The target is the large ribosomal subunit protein uL29 from Bacteria, and the binder is an antibody Fv, a heavy-chain (HC) and a light-chain (LC) variable domain. Everything said here about poses and binding is computed from modelled complexes of the two proteins; none of it is measured.

Target sequence: MKAEEIRTKTLDELEGQLGDLKKEQFNLRFQKATGQLENVARVRQVRRDIARVKTIAAQKRAEKK

Starting design: VH: QVQLQQSGGGLVQPGGSMKIFCAASGFPMGKYGTDWVRQSPEKGLEWVAEIRPEYAGSETYYAESVKGRFTITRDDSKSRMSLQMNSLRAEDTGIYYCSGREYFIRYWGQGTTVTVSS VL: DIQLTQTPLSLPVSLGDQASISCRSSQSLLQFDFDNWFHWYLQKPGQSPKLLIYKVSKRASGVPDRFSGSGSGTDFTLKISSVEAEDLGVYFCSQDFIGLTFGGGTKLEIK

Predicted structure:
Amino acid sequence: MKAEEIRTKTLDELEGQLGDLKKEQFNLRFQKATGQLENVARVRQVRRDIARVKTIAAQKRAEKK
Amino acid sequence: QVQLQQSGGGLVQPGGSMKIFCAASGFPMGKYGTDWVRQSPEKGLEWVAEIRPEYAGSETYYAESVKGRFTITRDDSKSRMSLQMNSLRAEDTGIYYCSGREYFIRYWGQGTTVTVSS
Amino acid sequence: DIQLTQTPLSLPVSLGDQASISCRSSQSLLQFDFDNWFHWYLQKPGQSPKLLIYKVSKRASGVPDRFSGSGSGTDFTLKISSVEAEDLGVYFCSQDFIGLTFGGGTKLEIK
């Protein structure tokens, strides 16, 4: 995901986005543990997107102050 | 207001093929995931397939019971999706729902019946 | 797969009664923010399912406050404080943590 796109989301949307990404990360870890993982690159992308969403959410909370 | 309008369905012989469709208004399919969920008296509500949002690479996932036989596709307009169903079996009979995933299944289409019978 | 077991399968009530529907998960849903992945749907006669309660306890838009959801871990409950005729139908619980699965349904019907 691009940071620009993430910044257009409200805090509520970012919370939902974060939950969705965490669910995907868990499912990818399960697929890896069972030898079913086909998209290895997606594991890294999800980790990066989680970090971006967390960072931007923290920035938006700080801006409300 | 979100509306998911389904089309297609009907009677098909075992081993046959069918394609069913879902058109969205008020729900951007490329921004959110979409799913197919089916309902039968024997199995109740059963998840069938998902296509992920564009930010997730539009990855597709399938229930084990349909892998290799079914293909979920979202069109370029991001307002329609389809389910191609091949090598159909009697146990595939049911009502198929198009579903909109705003982080979880939030919206449902009206359902379309698929009957696999000789 | 996580199996969801609903009880009862059929719940006959009189209008105005309190109703309670249970859903039990074969595995605990307490890992991480799993409240985000447990929901209730209502399928009225002749209709498709509709979202009723999301994230365990949050009412969907237009759902009256006589509906409440609770639970954690393996045990989840939907309560209707005073049943009305429009509440009739089949209630499904759902988990979306490890694969999307649904409970078998509970049919709410008038005695």
């Amino acid at each position: 995901m691009k940071a620009e796109e993430i910044r257009t989301k409200t805090l509520d949307e970012l919370e939902g986005q974060l939950g969705d990404l965490k669910k995907e990360q868990f499912n990818l870890r399960f697929q890896k543990a069972t030898g079913q993982l086909e998209n290895v690159a997606r594991v890294r992308q999800v980790r990066r997107d989680i970090a971006r969403v967390k960072t931007i959410a923290a920035q938006k909370r700080a801006e409300k102050k | 207001q979100v509306q998911l309008q389904q089309s297609g369905g009907g009677l098909v012989q075992p081993g046959g093929s069918m394609k069913i469709f879902c058109a969205a208004s008020g729900f951007p399919m490329g921004k959110y995931g979409t799913d197919w969920v089916r309902q039968s008296p024997e199995k109740g509500l059963e998840w069938v397939a998902e296509i992920r949002p564009e930010y997730a690479g539009s990855e597709t996932y399938y229930a084990e019971s349909v892998k290799g036989r079914f293909t979920i596709t979202r069109d370029d307009s991001k307002s329609r999706m389809s389910l191609q169903m091949n090598s159909l079996r009697a146990e595939d009979t049911g009502i198929y729902y198009c579903s909109g995933r705003e982080y979880f299944i939030r919206y449902w289409g009206q359902g379309t019946t698929v009957t696999v019978s000789s | 797969d996580i199996q969801l077991t609903q009880t009862p399968l059929s719940l006959p009530v009189s209008l105005g009664d309190q109703a309670s529907i249970s859903c039990r998960s074969s595995q605990s849903l307490l890992q991480f923010d799993f409240d985000n992945w447990f929901h209730w749907y209502l399928q009225k006669p002749g209709q498709s399912p509709k979202l009723l309660i999301y994230k365990v306890s949050k009412r969907a838009s237009g759902v009256p406050d006589r509906f409440s959801g609770s639970g954690s871990g393996t045990d989840f409950t939907l309560k209707i404080s005073s049943v009305e005729a429009e509440d009739l139908g089949v209630y499904f619980c759902s988990q979306d943590f490890i694969g999307l699965t649904f409970g078998g349904g509970t049919k709410l019907e008038i005695k």

Residues are numbered sequentially along each chain, not by an antibody scheme. The target surface is mostly helical and rich in charge, with a few uncharged patches. In the starting model, the HC covers the stretch from M1 through K9 and Q17 to E24, and reaches N39 and R42. In CDR-H2, R52 forms salt bridges with D20 and E24 while lying near the like-charged R42, Y55 rests on M1 and Q17 and hydrogen-bonds to Q17 and D20, and E59 hydrogen-bonds to N39. In CDR-H1, K31 lies near K9, and in CDR-H3, R101 lies near K23, both pairs of like charge. Y103, also in CDR-H3, covers G16 and Q17. The LC works around K23 and F26: D96 pairs with K23, the framework residue W37 packs against the same lysine, and F32, F97 and I98 gather on F26. This design is the first reference.

The first round makes two HC substitutions, K31L in CDR-H1 and P53G in CDR-H2, and together they are predicted to diminish binding. In the reference, K31 sits near the target's K9, a like-charge pairing, while P53 has no lasting contact. Replacing the lysine removes that repulsion, which might be expected to help, so the contacts do not explain the loss. The model gives no reliable pose for the variant, and the two effects cannot be separated. The reference stays.

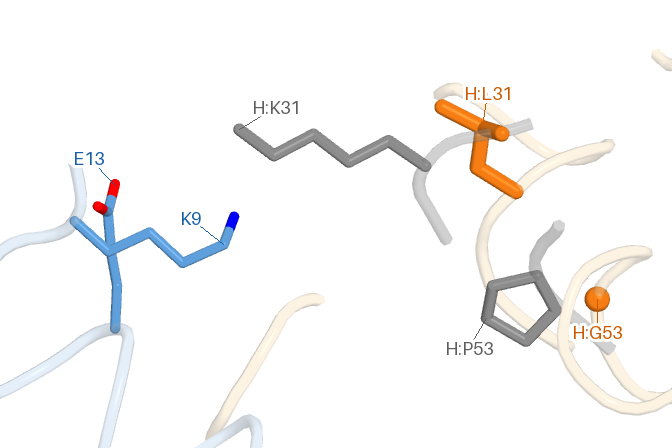
HC K31L and P53G near target residues K9 and E13, with the old side chains in gray, the new ones in orange and the target's residues in blue. These views use one predicted model apiece and draw its polar contacts as dashes; the discussion ignores those that don't recur across predictions.

The next round turns to the LC, with Q31F in CDR-L1 and W37F in the framework. Predicted affinity decreases sharply. Q31 only grazes the target's F26, but W37 lies against K23. Phenylalanine is smaller than tryptophan, so it may cover the lysine less well; with no dependable pose for the variant and two substitutions at once, this remains a suggestion. The reference is unchanged.

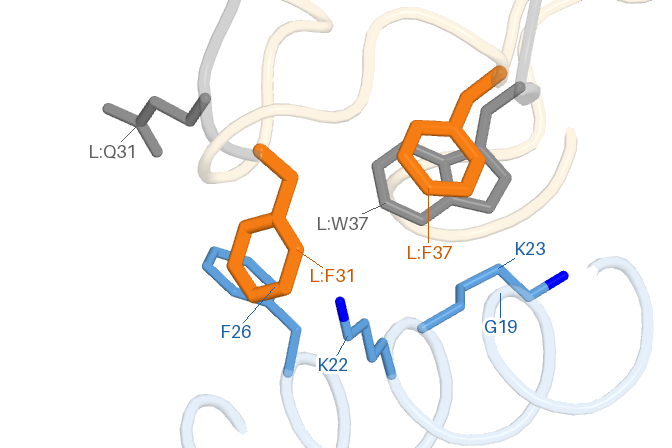
LC Q31F and W37F laid onto the reference's pose, with target residues G19, K22, K23 and F26.

HC Y103G, in CDR-H3, is tested alone, and the modelled interaction gets stronger. The tyrosine's packing on G16 and Q17 shrinks to a light touch on G16. In exchange, its neighbours engage: R101 gains a salt bridge with D20 and F104 packs on E15, although E102 now comes near the like-charged E13. Glycine has no side chain, so it may leave these neighbours more room. The variant with G103 becomes the reference.

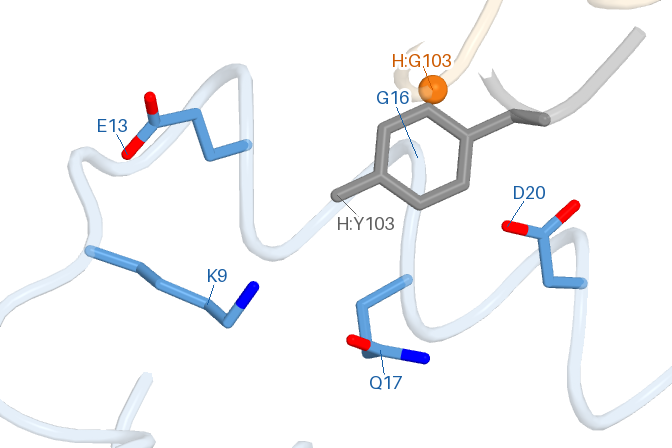
HC Y103G beside target residues K9, E13, G16, Q17 and D20.

HC Y55F in CDR-H2 is then combined with LC D33G in CDR-L1, and this variant is less likely to bind, by the model. Y55 packs on M1 and Q17, hydrogen-bonds to Q17, and bonds to R42 through its backbone. F55 keeps the packing and the backbone bond and adds contacts with D20 and L21, but loses the bond to Q17, plausibly because phenylalanine lacks the hydroxyl group. D33 loses only a slight contact with K22. The whole pose also shifts: R52 gives up its salt bridge with E24 and lies on K23, E59 lets go of N39, and I98 leaves F26, while HC Y61 gains contacts with N27. The loss belongs to the pair, and G103 is retained in an otherwise unchanged reference.

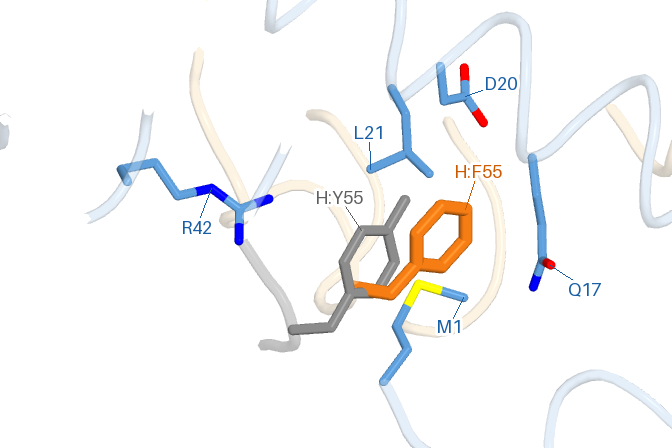
HC Y55F with target residues M1, Q17, D20, L21 and R42.

Two CDR-H3 substitutions follow, HC E102T and F104L, and the variant ranks lower. Threonine ends the like-charge approach of E102 to E13, leaving a faint contact. F104 packs on E15 and G16; leucine keeps E15, loses G16 and gains a backbone hydrogen bond to D12. Further away, Y55 loses its bonds to Q17 and R42, and E59 loses N39. Leucine's smaller, non-aromatic side chain may cover this surface less fully, but E102T could equally contribute. The reference holds.

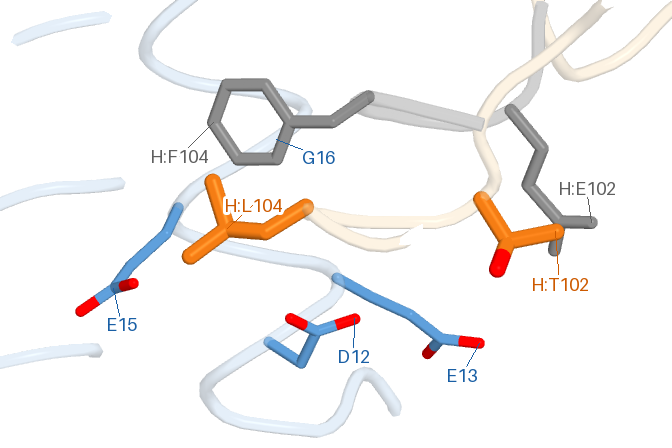
HC E102T and F104L near target residues D12, E13, E15 and G16.

HC G103Y and I105V, again in CDR-H3, come next, and together they are predicted to boost binding. G103 merely brushes G16, whereas Y103 packs on E13, G16 and Q17 and hydrogen-bonds to K9; a large, polar aromatic ring can plausibly serve both roles. F104 loses its packing on E15, and residue 105 has no lasting contact as either isoleucine or valine. The result is not a simple verdict for tyrosine, since glycine outranked it here earlier, when residue 105 was isoleucine. The pair is carried forward, so the new reference has Y103 and V105.

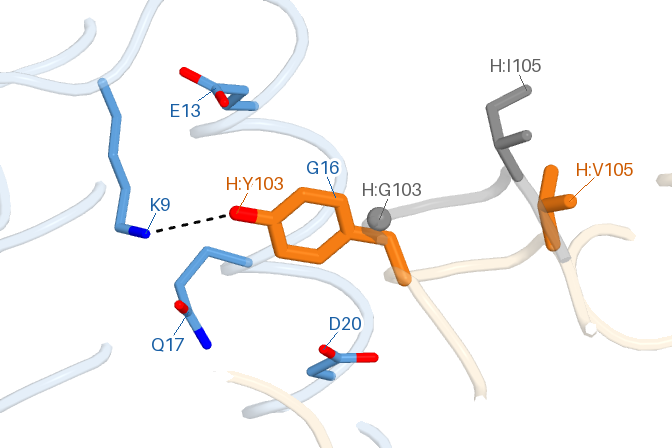
HC G103Y and I105V beside target residues K9, E13, G16, Q17 and D20.

In the following round, HC M29L in CDR-H1 and E102Q in CDR-H3 are introduced, and predicted affinity decreases. Neither position has a steady target contact before or after the change; E102 no longer lies near E13 in this reference. The contacts therefore offer no explanation, and the reference remains as it was.

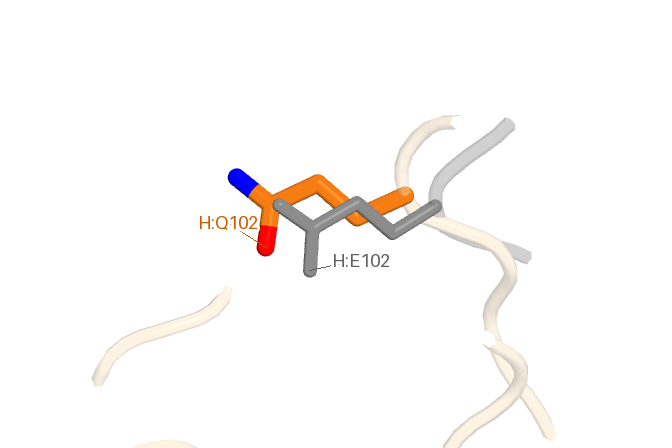
HC E102Q, with no target residue close enough to be drawn.

HC Y55L is paired with LC F97K, in CDR-L3, and the modelled interaction gets much weaker. Y55 still serves M1, Q17 and R42 as before. F97 packs on K23 and F26, with a backbone hydrogen bond to N27. Putting a lysine there would bring positive charge towards the target's own K23, a likely handicap. The variant has no trustworthy pose, however, and the share due to each substitution is unknown. Both are set aside.

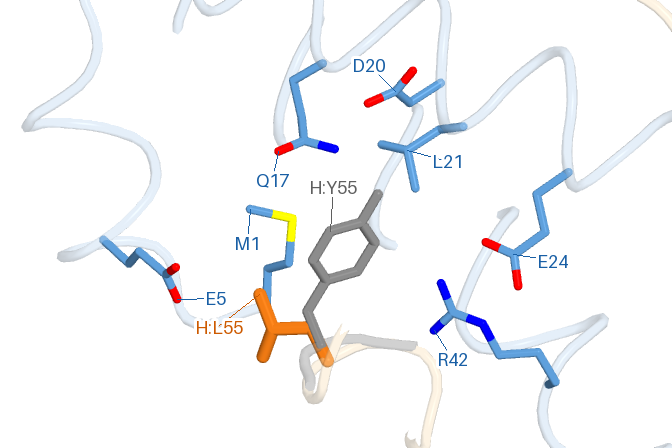
HC Y55L laid onto the reference's pose, with target residues M1, E5, Q17, D20, L21, E24 and R42.

HC A56V in CDR-H2 and Y103L in CDR-H3 make up the next variant, which ranks far lower. At first sight V56 gains: alanine only skims E24 and R42, while valine packs on D20, L21 and E24 and makes a backbone hydrogen bond to R42. L103, by contrast, packs on D12 and E13 but loses K9, G16 and Q17; its nonpolar side chain cannot replace tyrosine's hydrogen bond. The pose shifts as well. The R52 side chain bonds to the backbone of D20 but nears K23, Y55 trades Q17 for D20, E59 loses N39, and W37 leaves D20. The pair is dropped, with neither change singled out.

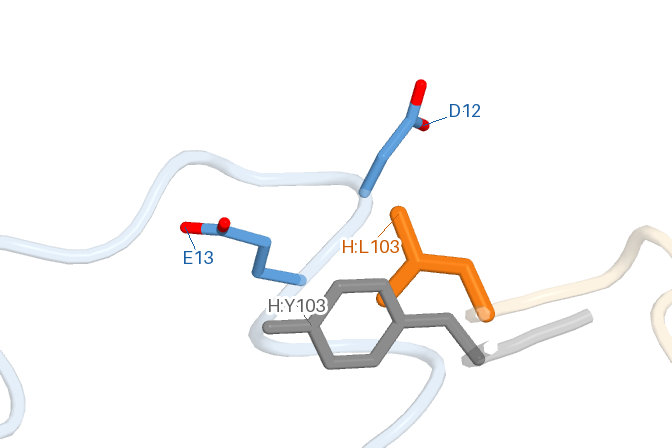
HC Y103L in the new pose, with the old binder laid onto it and target residues D12 and E13 shown.

Two conservative exchanges follow in the HC, K31R and R52K, and the variant is less likely to bind, by the model. R31 stays near K9, so that like-charge pairing persists. R52 holds a salt bridge with E24, and K52 has no steady contact at all. Lysine carries the same charge, so charge alone may not be enough at position 52. The reference keeps both original residues.

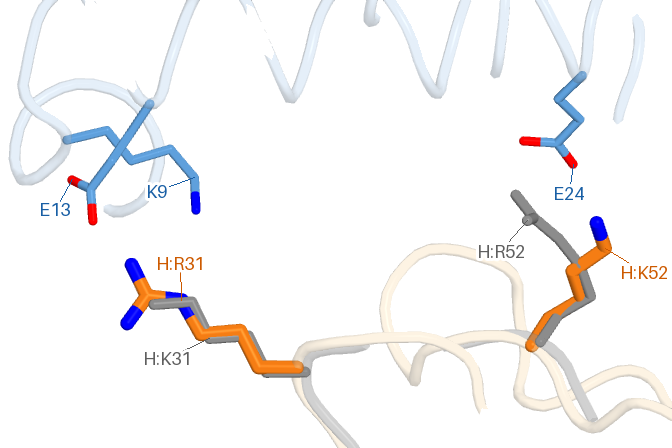
HC K31R and R52K near target residues K9, E13 and E24.

When HC Y103N is joined by LC D96R in CDR-L3, binding is predicted to diminish greatly. Y103 makes the K9, E13, G16 and Q17 contacts already described, and D96 holds K23 through both a salt bridge and a backbone hydrogen bond. Arginine would set positive charge against that lysine, which probably hurts. No reliable pose emerges to show what asparagine does, and the reference is kept.

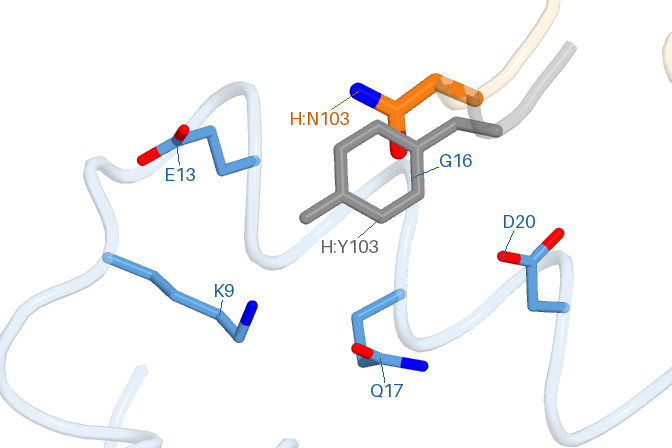
HC Y103N laid onto the reference's pose, with target residues K9, E13, G16, Q17 and D20.

Both LC CDR-L3 neighbours then change at once, F97R and I98W, and predicted affinity drops steeply. F97 covers K23 and F26, and I98 packs on F26. As with lysine at 97, arginine would add positive charge beside K23, a plausible source of trouble. Tryptophan at 98 is nonpolar enough for F26 but much larger, and without a dependable pose its effect stays open. Neither substitution is retained.

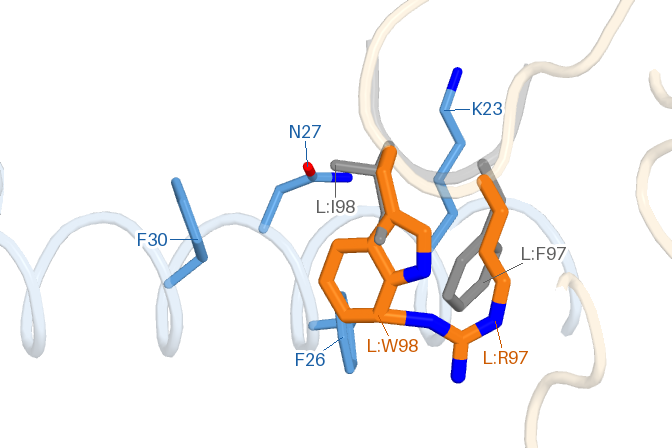
LC F97R and I98W laid onto the reference's pose, with target residues K23, F26, N27 and F30.

HC R101K, in CDR-H3, is a single substitution, and the variant ranks far lower. R101 forms a salt bridge with D20 while tolerating K23 close by. Lysine has the same charge, so the loss suggests that a positive charge by itself does not suffice here. The model settles on no convincing pose, which hides the details. R101 stays in the reference.

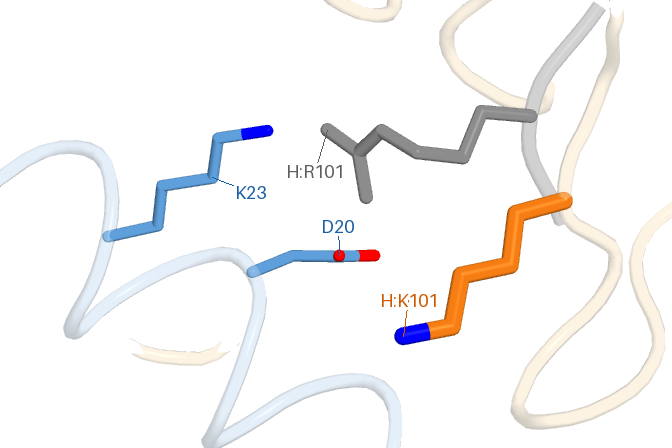
HC R101K near target residues D20 and K23.

HC A56G and LC K55M, the latter in CDR-L2, are tried together, and the modelled interaction becomes much weaker. G56 gains a backbone hydrogen bond to R42. K55 has only a marginal contact with E15, and methionine, having no charge to offer that acid, has none. Elsewhere K31 leaves K9 for a salt bridge with E13, and R52 pairs with D20 and packs on E24, but Y55 loses its bonds to Q17 and R42. These gains and losses do not show which substitution matters more. The reference is unaltered.

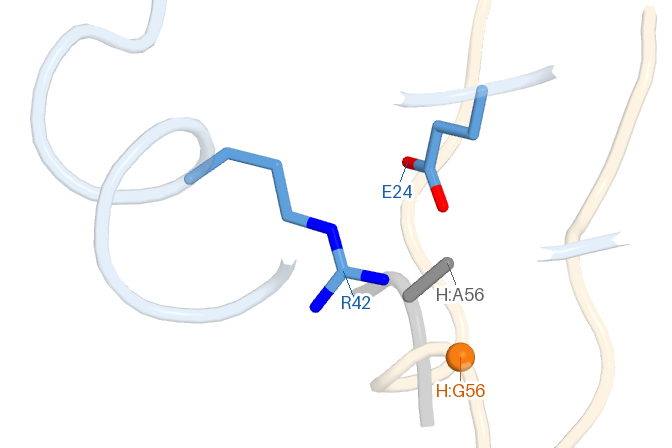
HC A56G with target residues E24 and R42.

A further pair places serine in each chain, HC G33S in CDR-H1 and LC D35S in CDR-L1, and the variant is more likely to bind, by the model. None of the four residues, old or new, has a steady target contact, so the contacts leave the improvement unexplained and do not divide it between the chains. Both serines are carried forward into the new reference.

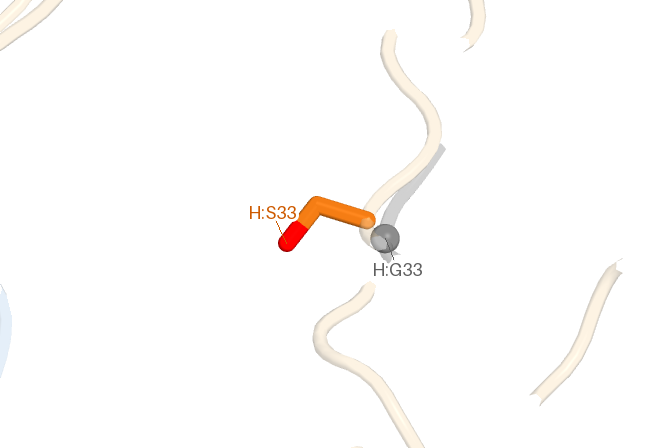
HC G33S, with no target residue close enough to be drawn.

LC D96W stands alone, and it is predicted to diminish binding severely. D96 grips K23 by its salt bridge and its backbone hydrogen bond. Tryptophan has no negative charge to pair with the lysine, which is the likeliest reason for the loss, though the variant's pose cannot be trusted. The aspartate stays.

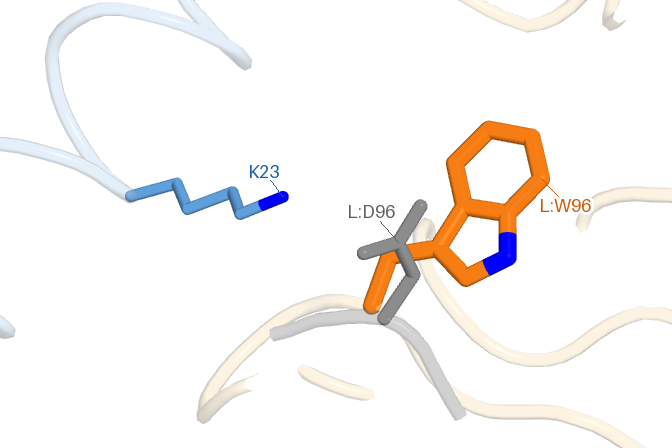
LC D96W laid onto the reference's pose, with target residue K23.

HC R101D, also alone, reverses the charge at that position, and predicted affinity falls drastically. The salt bridge with D20 is gone and D101 barely reaches K23; an acid facing D20 would be expected to repel it. K31 gains a salt bridge with E13, R52 gains one with D20, and Y55 packs on Q17, yet Y103 loses K9 and E13. The new contacts do not make up for the change, and the reference keeps R101.

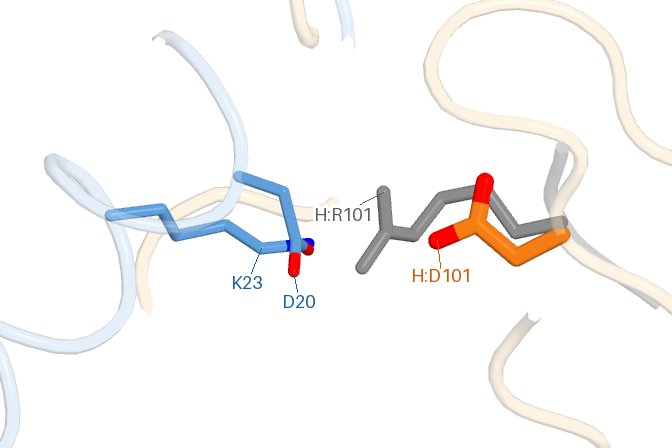
HC R101D near target residues D20 and K23.

The best design overall is therefore the one carrying the two serines, and it ranks far higher than the starting design. It differs from the start by HC G33S and I105V and LC D35S, with Y103 restored.

Final design: VH: QVQLQQSGGGLVQPGGSMKIFCAASGFPMGKYSTDWVRQSPEKGLEWVAEIRPEYAGSETYYAESVKGRFTITRDDSKSRMSLQMNSLRAEDTGIYYCSGREYFVRYWGQGTTVTVSS VL: DIQLTQTPLSLPVSLGDQASISCRSSQSLLQFDFSNWFHWYLQKPGQSPKLLIYKVSKRASGVPDRFSGSGSGTDFTLKISSVEAEDLGVYFCSQDFIGLTFGGGTKLEIK

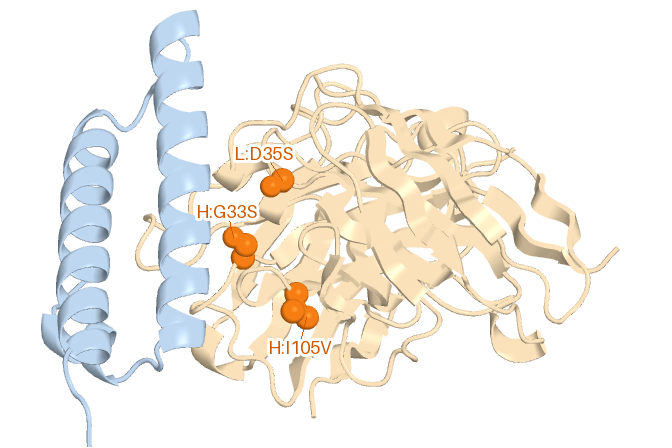
The whole final complex, with the target in pale blue, the binder in pale orange and the side chains that differ from the start as orange spheres.

For this target, the predictions favor a binder that matches charge precisely on the helix around D20 and K23. The clearest evidence comes from substitutions made alone: HC 101 calls for arginine facing D20, since both lysine and aspartate fail badly, and LC 96 calls for an acid facing K23, since tryptophan fails badly and arginine does so in a pair. HC R52, paired with E24, also seems better as arginine than lysine, though that test included K31R.

Around these charges, the predictions favor aromatic and nonpolar cover. LC F97 and I98 suit F26, and W37 suits K23; positive residues at 97 are best avoided, although every test at these three positions involved a second change. HC Y55 appears to need both its ring and its hydroxyl group, as phenylalanine and leucine each sit in losing pairs. HC 103 is less settled: tyrosine is in the best design and bonds to K9, glycine once outranked it, and leucine and asparagine appear only in variants that rank far lower. HC A56 is best left small but not reduced to glycine, again on paired evidence.

Relieving a like-charge contact is no sure gain, as K31L beside K9 shows, and new contacts do not guarantee a better rank. Positions away from the interface matter too: the serines at HC 33 and LC 35 help as a pair, for reasons the contacts do not reveal.